# Design review: a minibinder against a mycobacterial serine/threonine protein kinase

The target was a serine/threonine protein kinase from Mycobacteriaceae, possibly a single domain of it.

Target sequence: MALPGAAATPPTVPTDSQGYVESPARCGPGQSAVVLGRTALSLVAICGDGRGHYEYRGIRLSDRAVLVLPARKMANGCFGASSDAVDYTVSERKLLLSTGLRVLRDETMTEFLDYRVAAPVTKLSADDHVR

Starting binder: MPPPSRLERKLARFYREHQRLARAGLRPIPLVAGRVAHNIVHLIEKEPYTDTGRLRRRMRLALGALREILRQIDDPDVRRDIREAIRALERVLA

Here is the predicted structure of the unmutated complex.
């Protein structure tokens, strides 16, 4: 008896504090993940060193090509990175590739993890409670 | 003749796409305009370039385009990025 055919969603890539566990998009030593994103075509990470320096790490899923670029935070909280010809914008809803003012590719995020909003910061003094 | 800097290439590309949109009667996507402006500021402040007449001409064209785009954008974060790029260009061209 054959089971009905169904489209399976791809498995979620495992993550930890440095981002994707077994992937070229994993953040390097001295870095931690800031945002992670997945589209139908790409896996991306923004990695930070806690000192205002950021790095874009992008994987094209079709051939696992890797692109690593310096990244910078924008006023709206998105992250931008640039190669010579292409500007990359990472937002909650999309990975956007553009040149000048022209959109080259608009990829919708199907997974997005923002480490900046993981848990509320509790402002307790050290003599009040736990550390 | 030396090859153009990243700043020079990015300004030329920005201006070409601005002209294309203007001729088609289209407005830039605000996020993309902010991204370009943010990158212009970085390139002026953090990367080397040779201050040539060709570059200054491209800066003047980009400045005019940014002023026009600023009038079309309502998003305050995007407007802030565009104003910073305008100010950076004005400082160099002064």

Nothing here was measured experimentally; all structures and binding effects are computational predictions.

## 1. E17G and G34A

In the starting binder, Glu17 in helix 1 lay against target Gly100, Leu101 and Arg102, while Gly34 in helix 2 grazed target Met74. With E17G and G34A together, predicted binding went up sharply, and this variant became the current lead.

Gly17 only brushed target Leu101, and Ala34 stayed at the edge of target Met74. Elsewhere, target Asp87 gained a salt bridge to binder Arg35 and a hydrogen bond to binder Asn39. Removing the glutamate may have let the binder settle better, and alanine may have steadied helix 2, but neither substitution was tested alone.

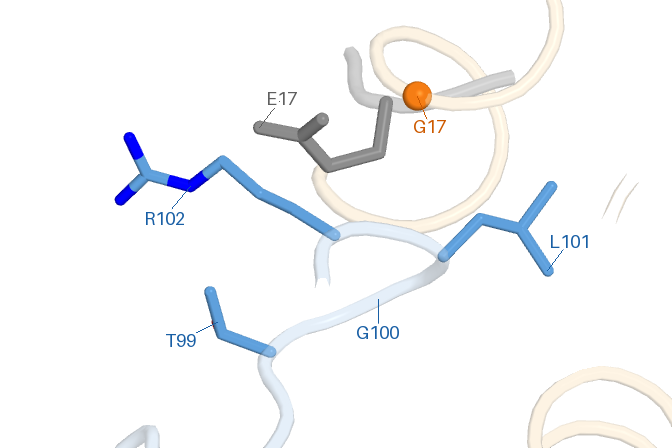
E17G beside target Thr99 to Arg102, with the old residue in gray, the new one in orange and target residues in blue. Throughout, dashed lines are the polar contacts of just the one model drawn; some don't hold up in repeat predictions, and the text doesn't count them.

## 2. V32F

Binder Val32, in helix 2, nestled against target Leu96, Ser98 and Leu101. Relative to the current lead, V32F greatly weakened the predicted association.

The ring kept those partners and reached target Val103, but binder Leu31 lost its contact with target Leu96. Phenylalanine was probably too bulky to share this patch with its neighbor.

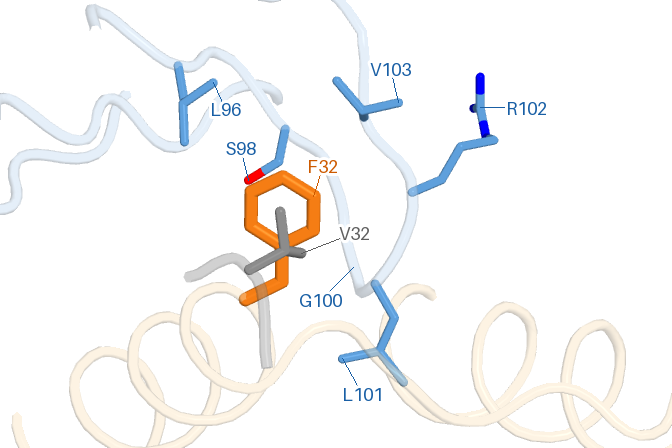
V32F among target Leu96, Ser98, Leu101 and Val103.

## 3. V32L

The next variant put leucine in place of the same valine, facing target Leu96, Ser98 and Leu101. Swapped into the current lead, V32L impaired modelled binding, and valine stayed.

Leucine retained all three contacts, yet binder Leu31 again parted from target Leu96. The penalty was smaller than for phenylalanine, suggesting that the cost grew with side-chain size.

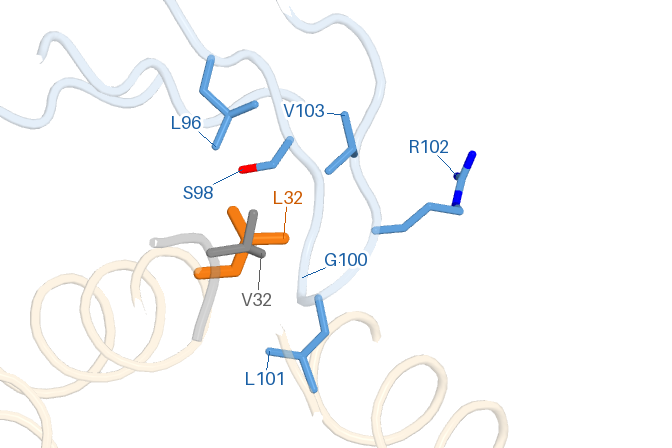
V32L among target Leu96, Ser98 and Leu101.

## 4. D81L

Binder Asp81, in helix 4, made only glancing contact with target Ala75. D81L seemed not to matter for predicted binding and was not kept.

Leucine rested against target Ala75 and Asn76, and binder His38 gained a hydrogen bond to target Arg72. The contacts did not explain why these additions brought no benefit.

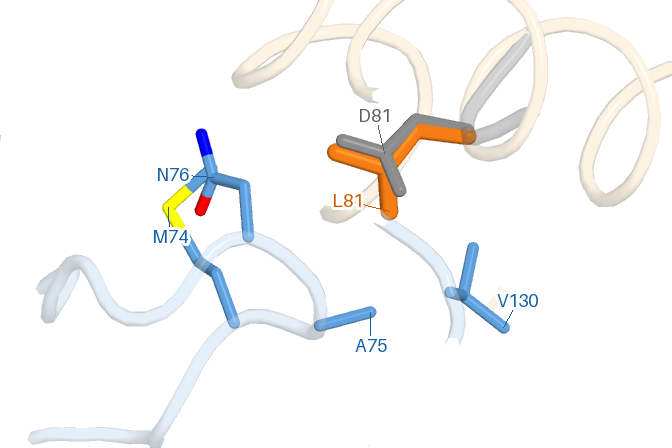
D81L near target Met74, Ala75 and Asn76, with the old binder laid onto the new pose.

## 5. N39K

Binder Asn39, in helix 2, was hydrogen-bonded to target Asp87. The prediction for N39K was a steep drop in binding.

Lysine lay against target Ser82 and formed no salt bridge with the aspartate. Binder Arg35 also lost its hydrogen bond to target Thr89, and binder Val32 left target Leu96. The long, charged side chain probably disturbed a polar network that accommodated a short amide.

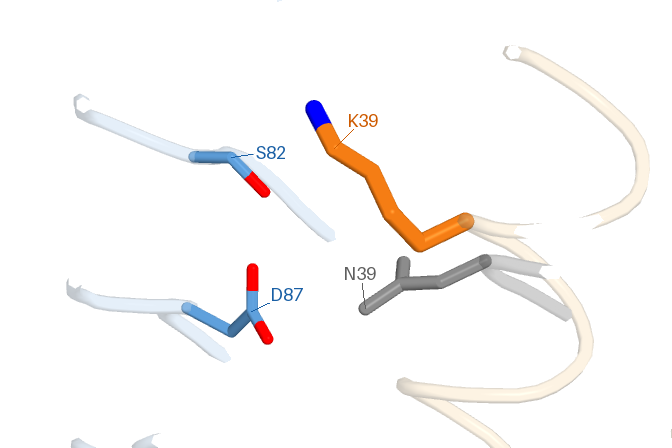
N39K beside target Ser82 and Asp87.

## 6. R13Q and V36K

Binder Arg13 in helix 1 touched target Ala85, and binder Val36 in helix 2 touched target Gly100. Compared with the current lead, R13Q with V36K gave a much weaker computed association.

Gln13 only skimmed the target. Lys36 kept the glycine contact and formed a salt bridge with target Asp87, but binder Val32 came away from target Leu96 and Ser98. The new charge pair apparently could not offset the lost packing, though either substitution could have been responsible.

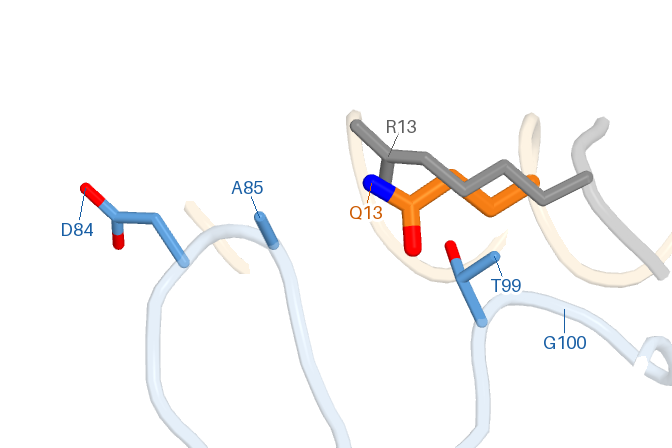
R13Q near target Asp84, Ala85, Thr99 and Gly100.

## 7. D77G

Binder Asp77, in helix 4, had no consistent contact with the target in the current lead. Introducing D77G boosted predicted binding, and the substitution was carried forward.

Glycine itself hardly reached target Asn76. However, binder Asp81 gained a hydrogen bond to the backbone of target Ala75, and binder His38 settled against target Arg72. Removing the side chain may have let helix 4 sit closer to the target loop.

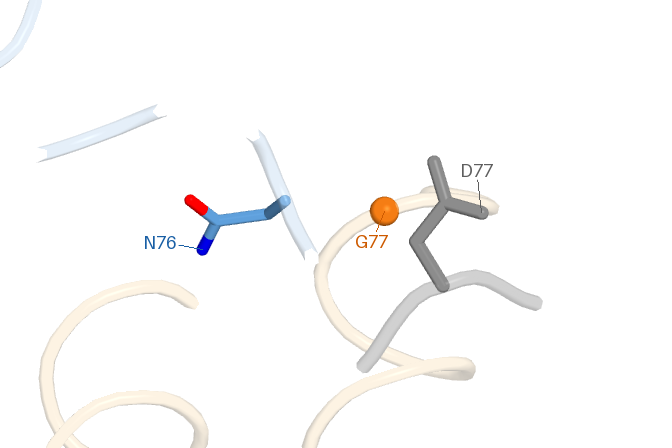
D77G beside target Asn76.

## 8. V36A

Binder Val36 sat against target Gly100, in a loop between strands. V36A appeared to make little difference to modelled binding, and the current lead stood.

Alanine made only faint contact with target Gly100 and Leu101, and other contacts were unchanged. Valine's packing here probably contributed little.

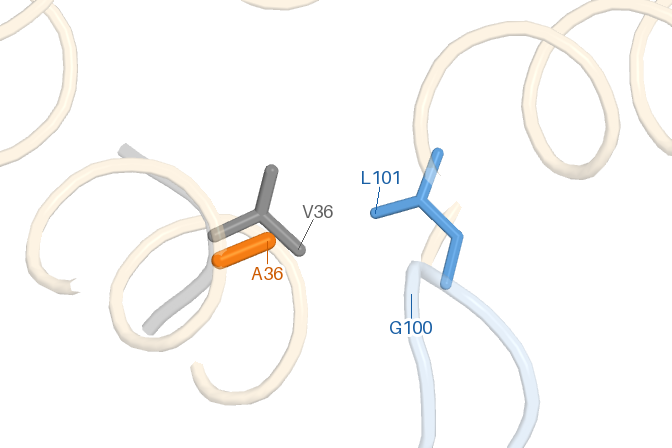
V36A beside target Gly100 and Leu101.

## 9. V32M and H42E

In binder helix 2, Val32 contacted target Ser98 and Leu101, while His42 leaned on target Arg72. For V32M with H42E, predicted binding was far lower.

Met32 reached target Leu101 and Val103, and Glu42 formed a salt bridge with target Arg72. Binder His38 stopped packing against that arginine, and binder Leu31 lost target Leu96. The latter loss echoed the other enlargements of Val32 and suggested crowding, although H42E may also have contributed.

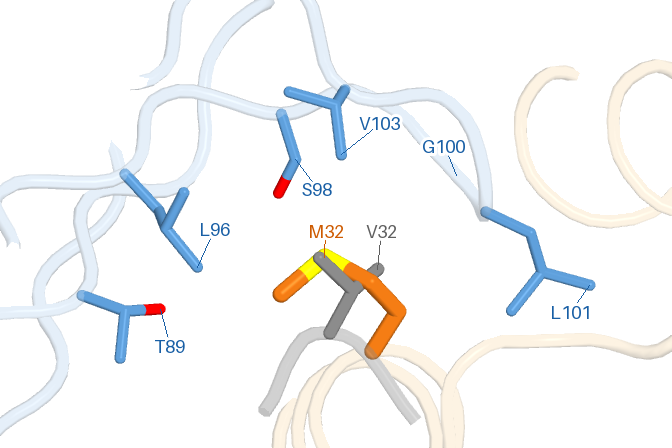
V32M among target Leu96, Ser98, Leu101 and Val103.

## 10. D81H

Binder Asp81 by now made hydrogen bonds to the backbone of target Ala75 and Asn76, and to the latter's side chain. Against the current lead, D81H weakened the predicted association.

Histidine touched target Met74 and Ala75 but made none of those bonds, a likely reason for the decline. Leucine may have been tolerated earlier because the aspartate had not yet engaged this loop.

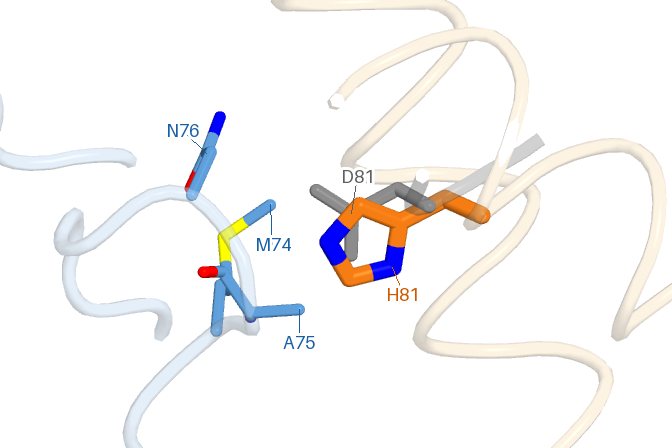
D81H beside target Met74, Ala75 and Asn76.

## 11. G77H

Binder Gly77 lay just within reach of target Asn76. Placed in the current lead, G77H impaired computed binding.

Histidine found no stable partner, and binder Asp81 lost both its packing and its backbone hydrogen bond with target Ala75. Since aspartate also fared worse than glycine, a side chain here probably obstructed the approach of helix 4.

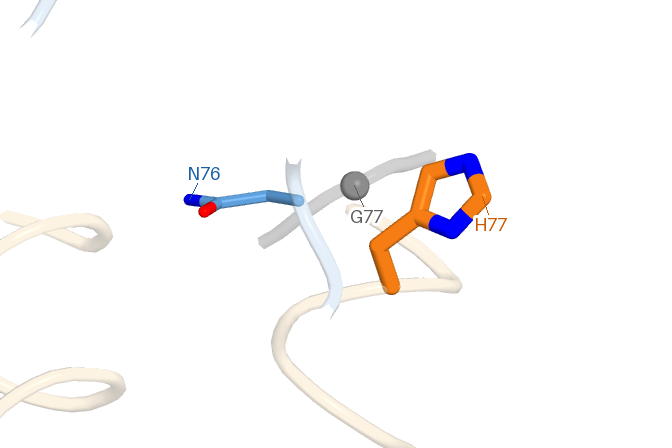
G77H near target Asn76.

## 12. F14V

Binder Phe14, in helix 1, pressed against target Leu101. F14V seemed to hurt predicted binding and was set aside.

Valine scarcely reached that leucine. Binder Val36 picked up contact with it, but binder Asp81 lost its hydrogen bond to target Ala75. The large ring probably covered the target leucine in a way that a short side chain could not.

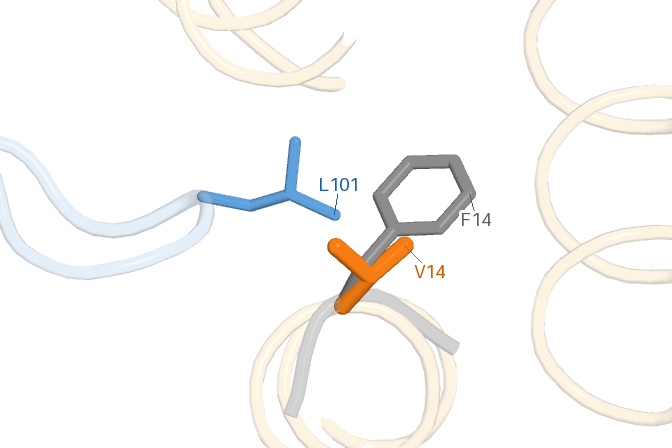
F14V beside target Leu101.

## 13. L21M and I29N

Binder Leu21 in helix 1 touched target Leu101, and binder Ile29 in the following loop touched target Val103. With L21M and I29N, predicted binding stayed about flat, and neither was kept.

Met21 preserved the leucine contact, while Asn29 only grazed target Leu96 and Val103. Methionine plausibly served as an equivalent hydrophobic group, and the loop contact may have been dispensable, though opposing effects could have cancelled.

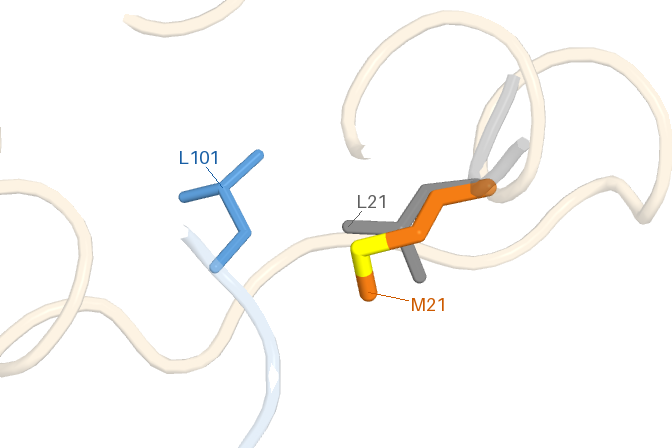
L21M beside target Leu101.

## 14. G17I

Binder Gly17 made minimal contact with target Leu101. Relative to the current lead, G17I severely weakened the modelled association.

Isoleucine packed against that leucine and no other contacts changed, so the contacts alone did not explain the loss. Together with the first variant, the result suggested that helix 1 needed clearance where it passed this target loop.

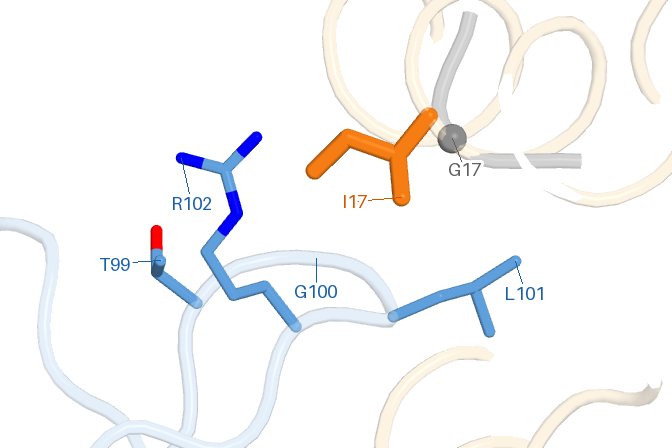
G17I beside target Thr99, Gly100, Leu101 and Arg102.

## 15. L31V and R80F

Binder Leu31 in helix 2 rested on target Thr89 and Leu96, while binder Arg80 in helix 4 brushed target Ala75 and Asn76. Swapped in together, L31V and R80F impaired predicted binding.

Val31 contacted target Cys78 instead, and Phe80 lay against target Ala75. Binder Asp81 lost its hydrogen bonds to target Asn76, and binder Arg35 lost one to the backbone of target Tyr88. These losses may account for the decline, which could not be assigned to either substitution.

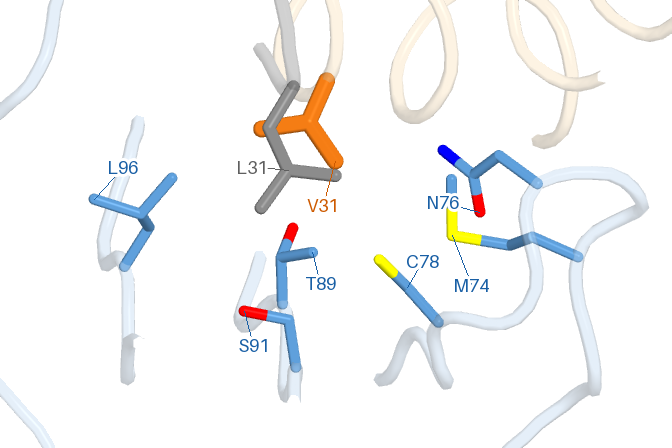
L31V among target Met74, Cys78, Thr89 and Leu96.

## 16. H38W and H42D

In binder helix 2, His38 hydrogen-bonded to target Arg72 and packed against it and target Met74; His42 touched the same arginine. H38W with H42D appeared to hurt computed binding.

Trp38 kept the packing and bonded to the backbone of target Lys73, while Asp42 formed a salt bridge with the arginine. That target residue lost its hydrogen bonds to binder positions 38 and 39, however, and lay near the like charge of binder Lys46. Those costs may have outweighed the salt bridge.

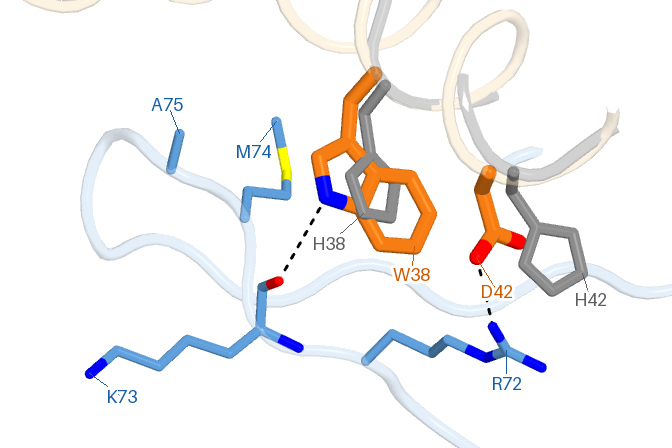
H38W and H42D beside target Arg72, Lys73 and Met74.

## 17. R35N

Binder Arg35, in helix 2, stretched across target Met74 and Gly80 and formed a salt bridge with target Asp87. It hydrogen-bonded to target Ser82, Thr89 and the backbone of Ala81 and Tyr88, and lay close to the positive target Arg72. For R35N, predicted binding went up, and this variant became the current lead.

Asparagine kept the contacts with target Met74, Tyr88 and Thr89 and made a hydrogen bond to target Arg72. Binder Arg9 and Arg13 also gained salt bridges with target Asp84. Relief of charge repulsion, along with these new pairs, probably outweighed the contacts given up.

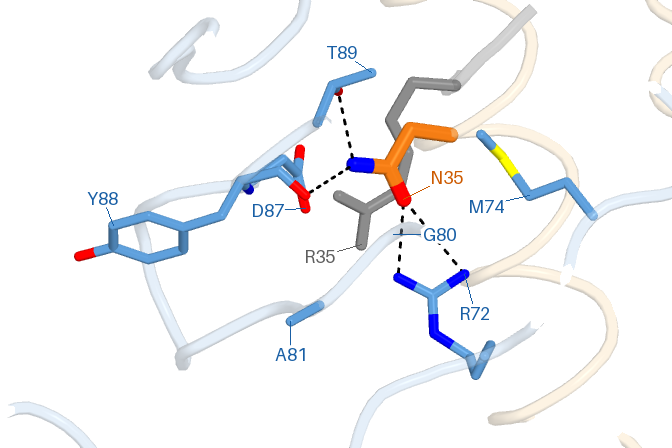
R35N among target Arg72, Met74, Asp87, Tyr88 and Thr89.

## 18. K10Y

Binder Lys10, in helix 1, formed a salt bridge with target Asp87. Compared with the current lead, K10Y left the predicted association essentially unaltered, and lysine stayed.

Tyrosine lay against the same aspartate and hydrogen-bonded to it. Some packing was gained elsewhere, while binder Arg13 lost its salt bridge with target Asp84. The exchanges apparently balanced.

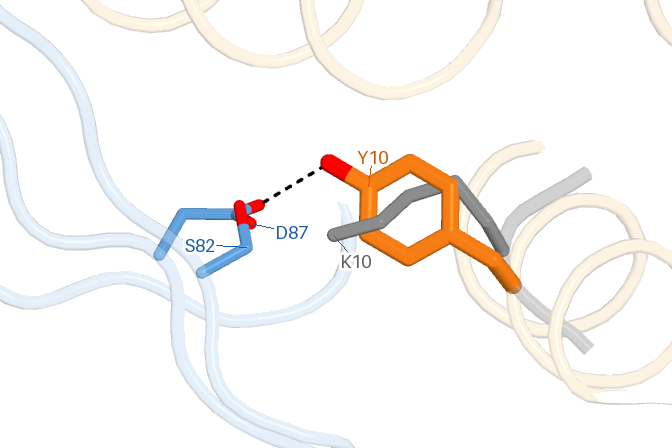
K10Y beside target Ser82 and Asp87.

## 19. R80L

Binder Arg80, in helix 4, now rested against target Ala75. Swapped into the current lead, R80L did not appreciably alter modelled binding and was not kept.

Leucine made the same contact, which suggested that the arginine's charge mattered little there.

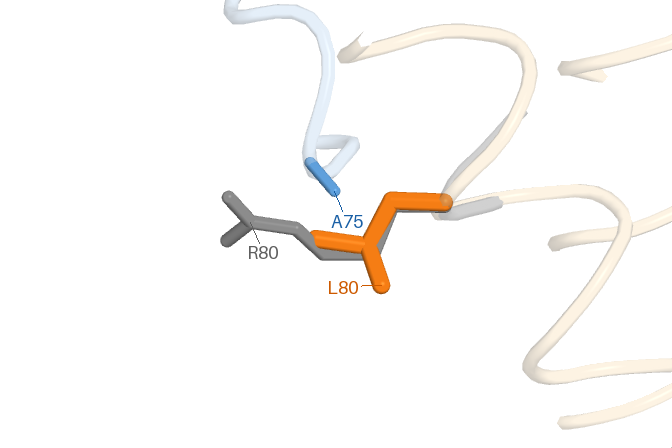
R80L beside target Ala75.

## The final design

The best design was variant 17, carrying E17G, G34A, R35N and D77G. Its predicted binding was far better than that of the starting binder, and its interface was modelled with confidence.

Final binder: MPPPSRLERKLARFYRGHQRLARAGLRPIPLVAANVAHNIVHLIEKEPYTDTGRLRRRMRLALGALREILRQIDDPGVRRDIREAIRALERVLA

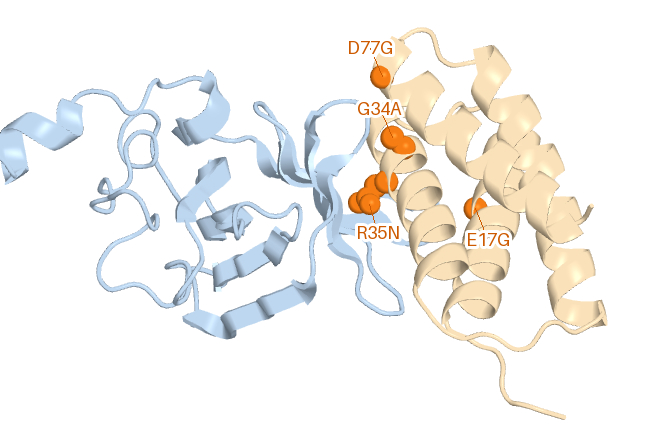
The final complex, with the target in pale blue, the binder in pale orange and side chains that differ from the start as orange spheres.

## What this target wants from a binder

The predictions favored hydrophobic cover for target Leu101, supplied by binder Phe14, Leu21, Pro28 and Val32. Size mattered: position 14 preferred phenylalanine to valine, whereas every variant that enlarged Val32 fared worse. Glycine was favored at binder positions 17 and 77, probably to leave room for the target loops. Ala34 accompanied a large gain, but its own share remained unknown.

At the polar center, the predictions favored short, neutral amides at binder positions 35 and 39 over long, positive side chains, with binder His38 and His42 against target Arg72. Positive charge sat better on helix 1, where binder Arg9, Lys10 and Arg13 met target Asp84 and Asp87. On helix 4, binder Asp81 was worth keeping once it could hydrogen-bond to target Ala75 and Asn76. Tyrosine at binder position 10, alanine at 36 and leucine at 80 were each tolerated.

The predictions argued against bulk at binder positions 17, 32 and 77, and against positive charge near target Arg72. They also cautioned against trusting a new salt bridge alone: those introduced at binder positions 36 and 42 all came in double substitutions with poorer predicted binding.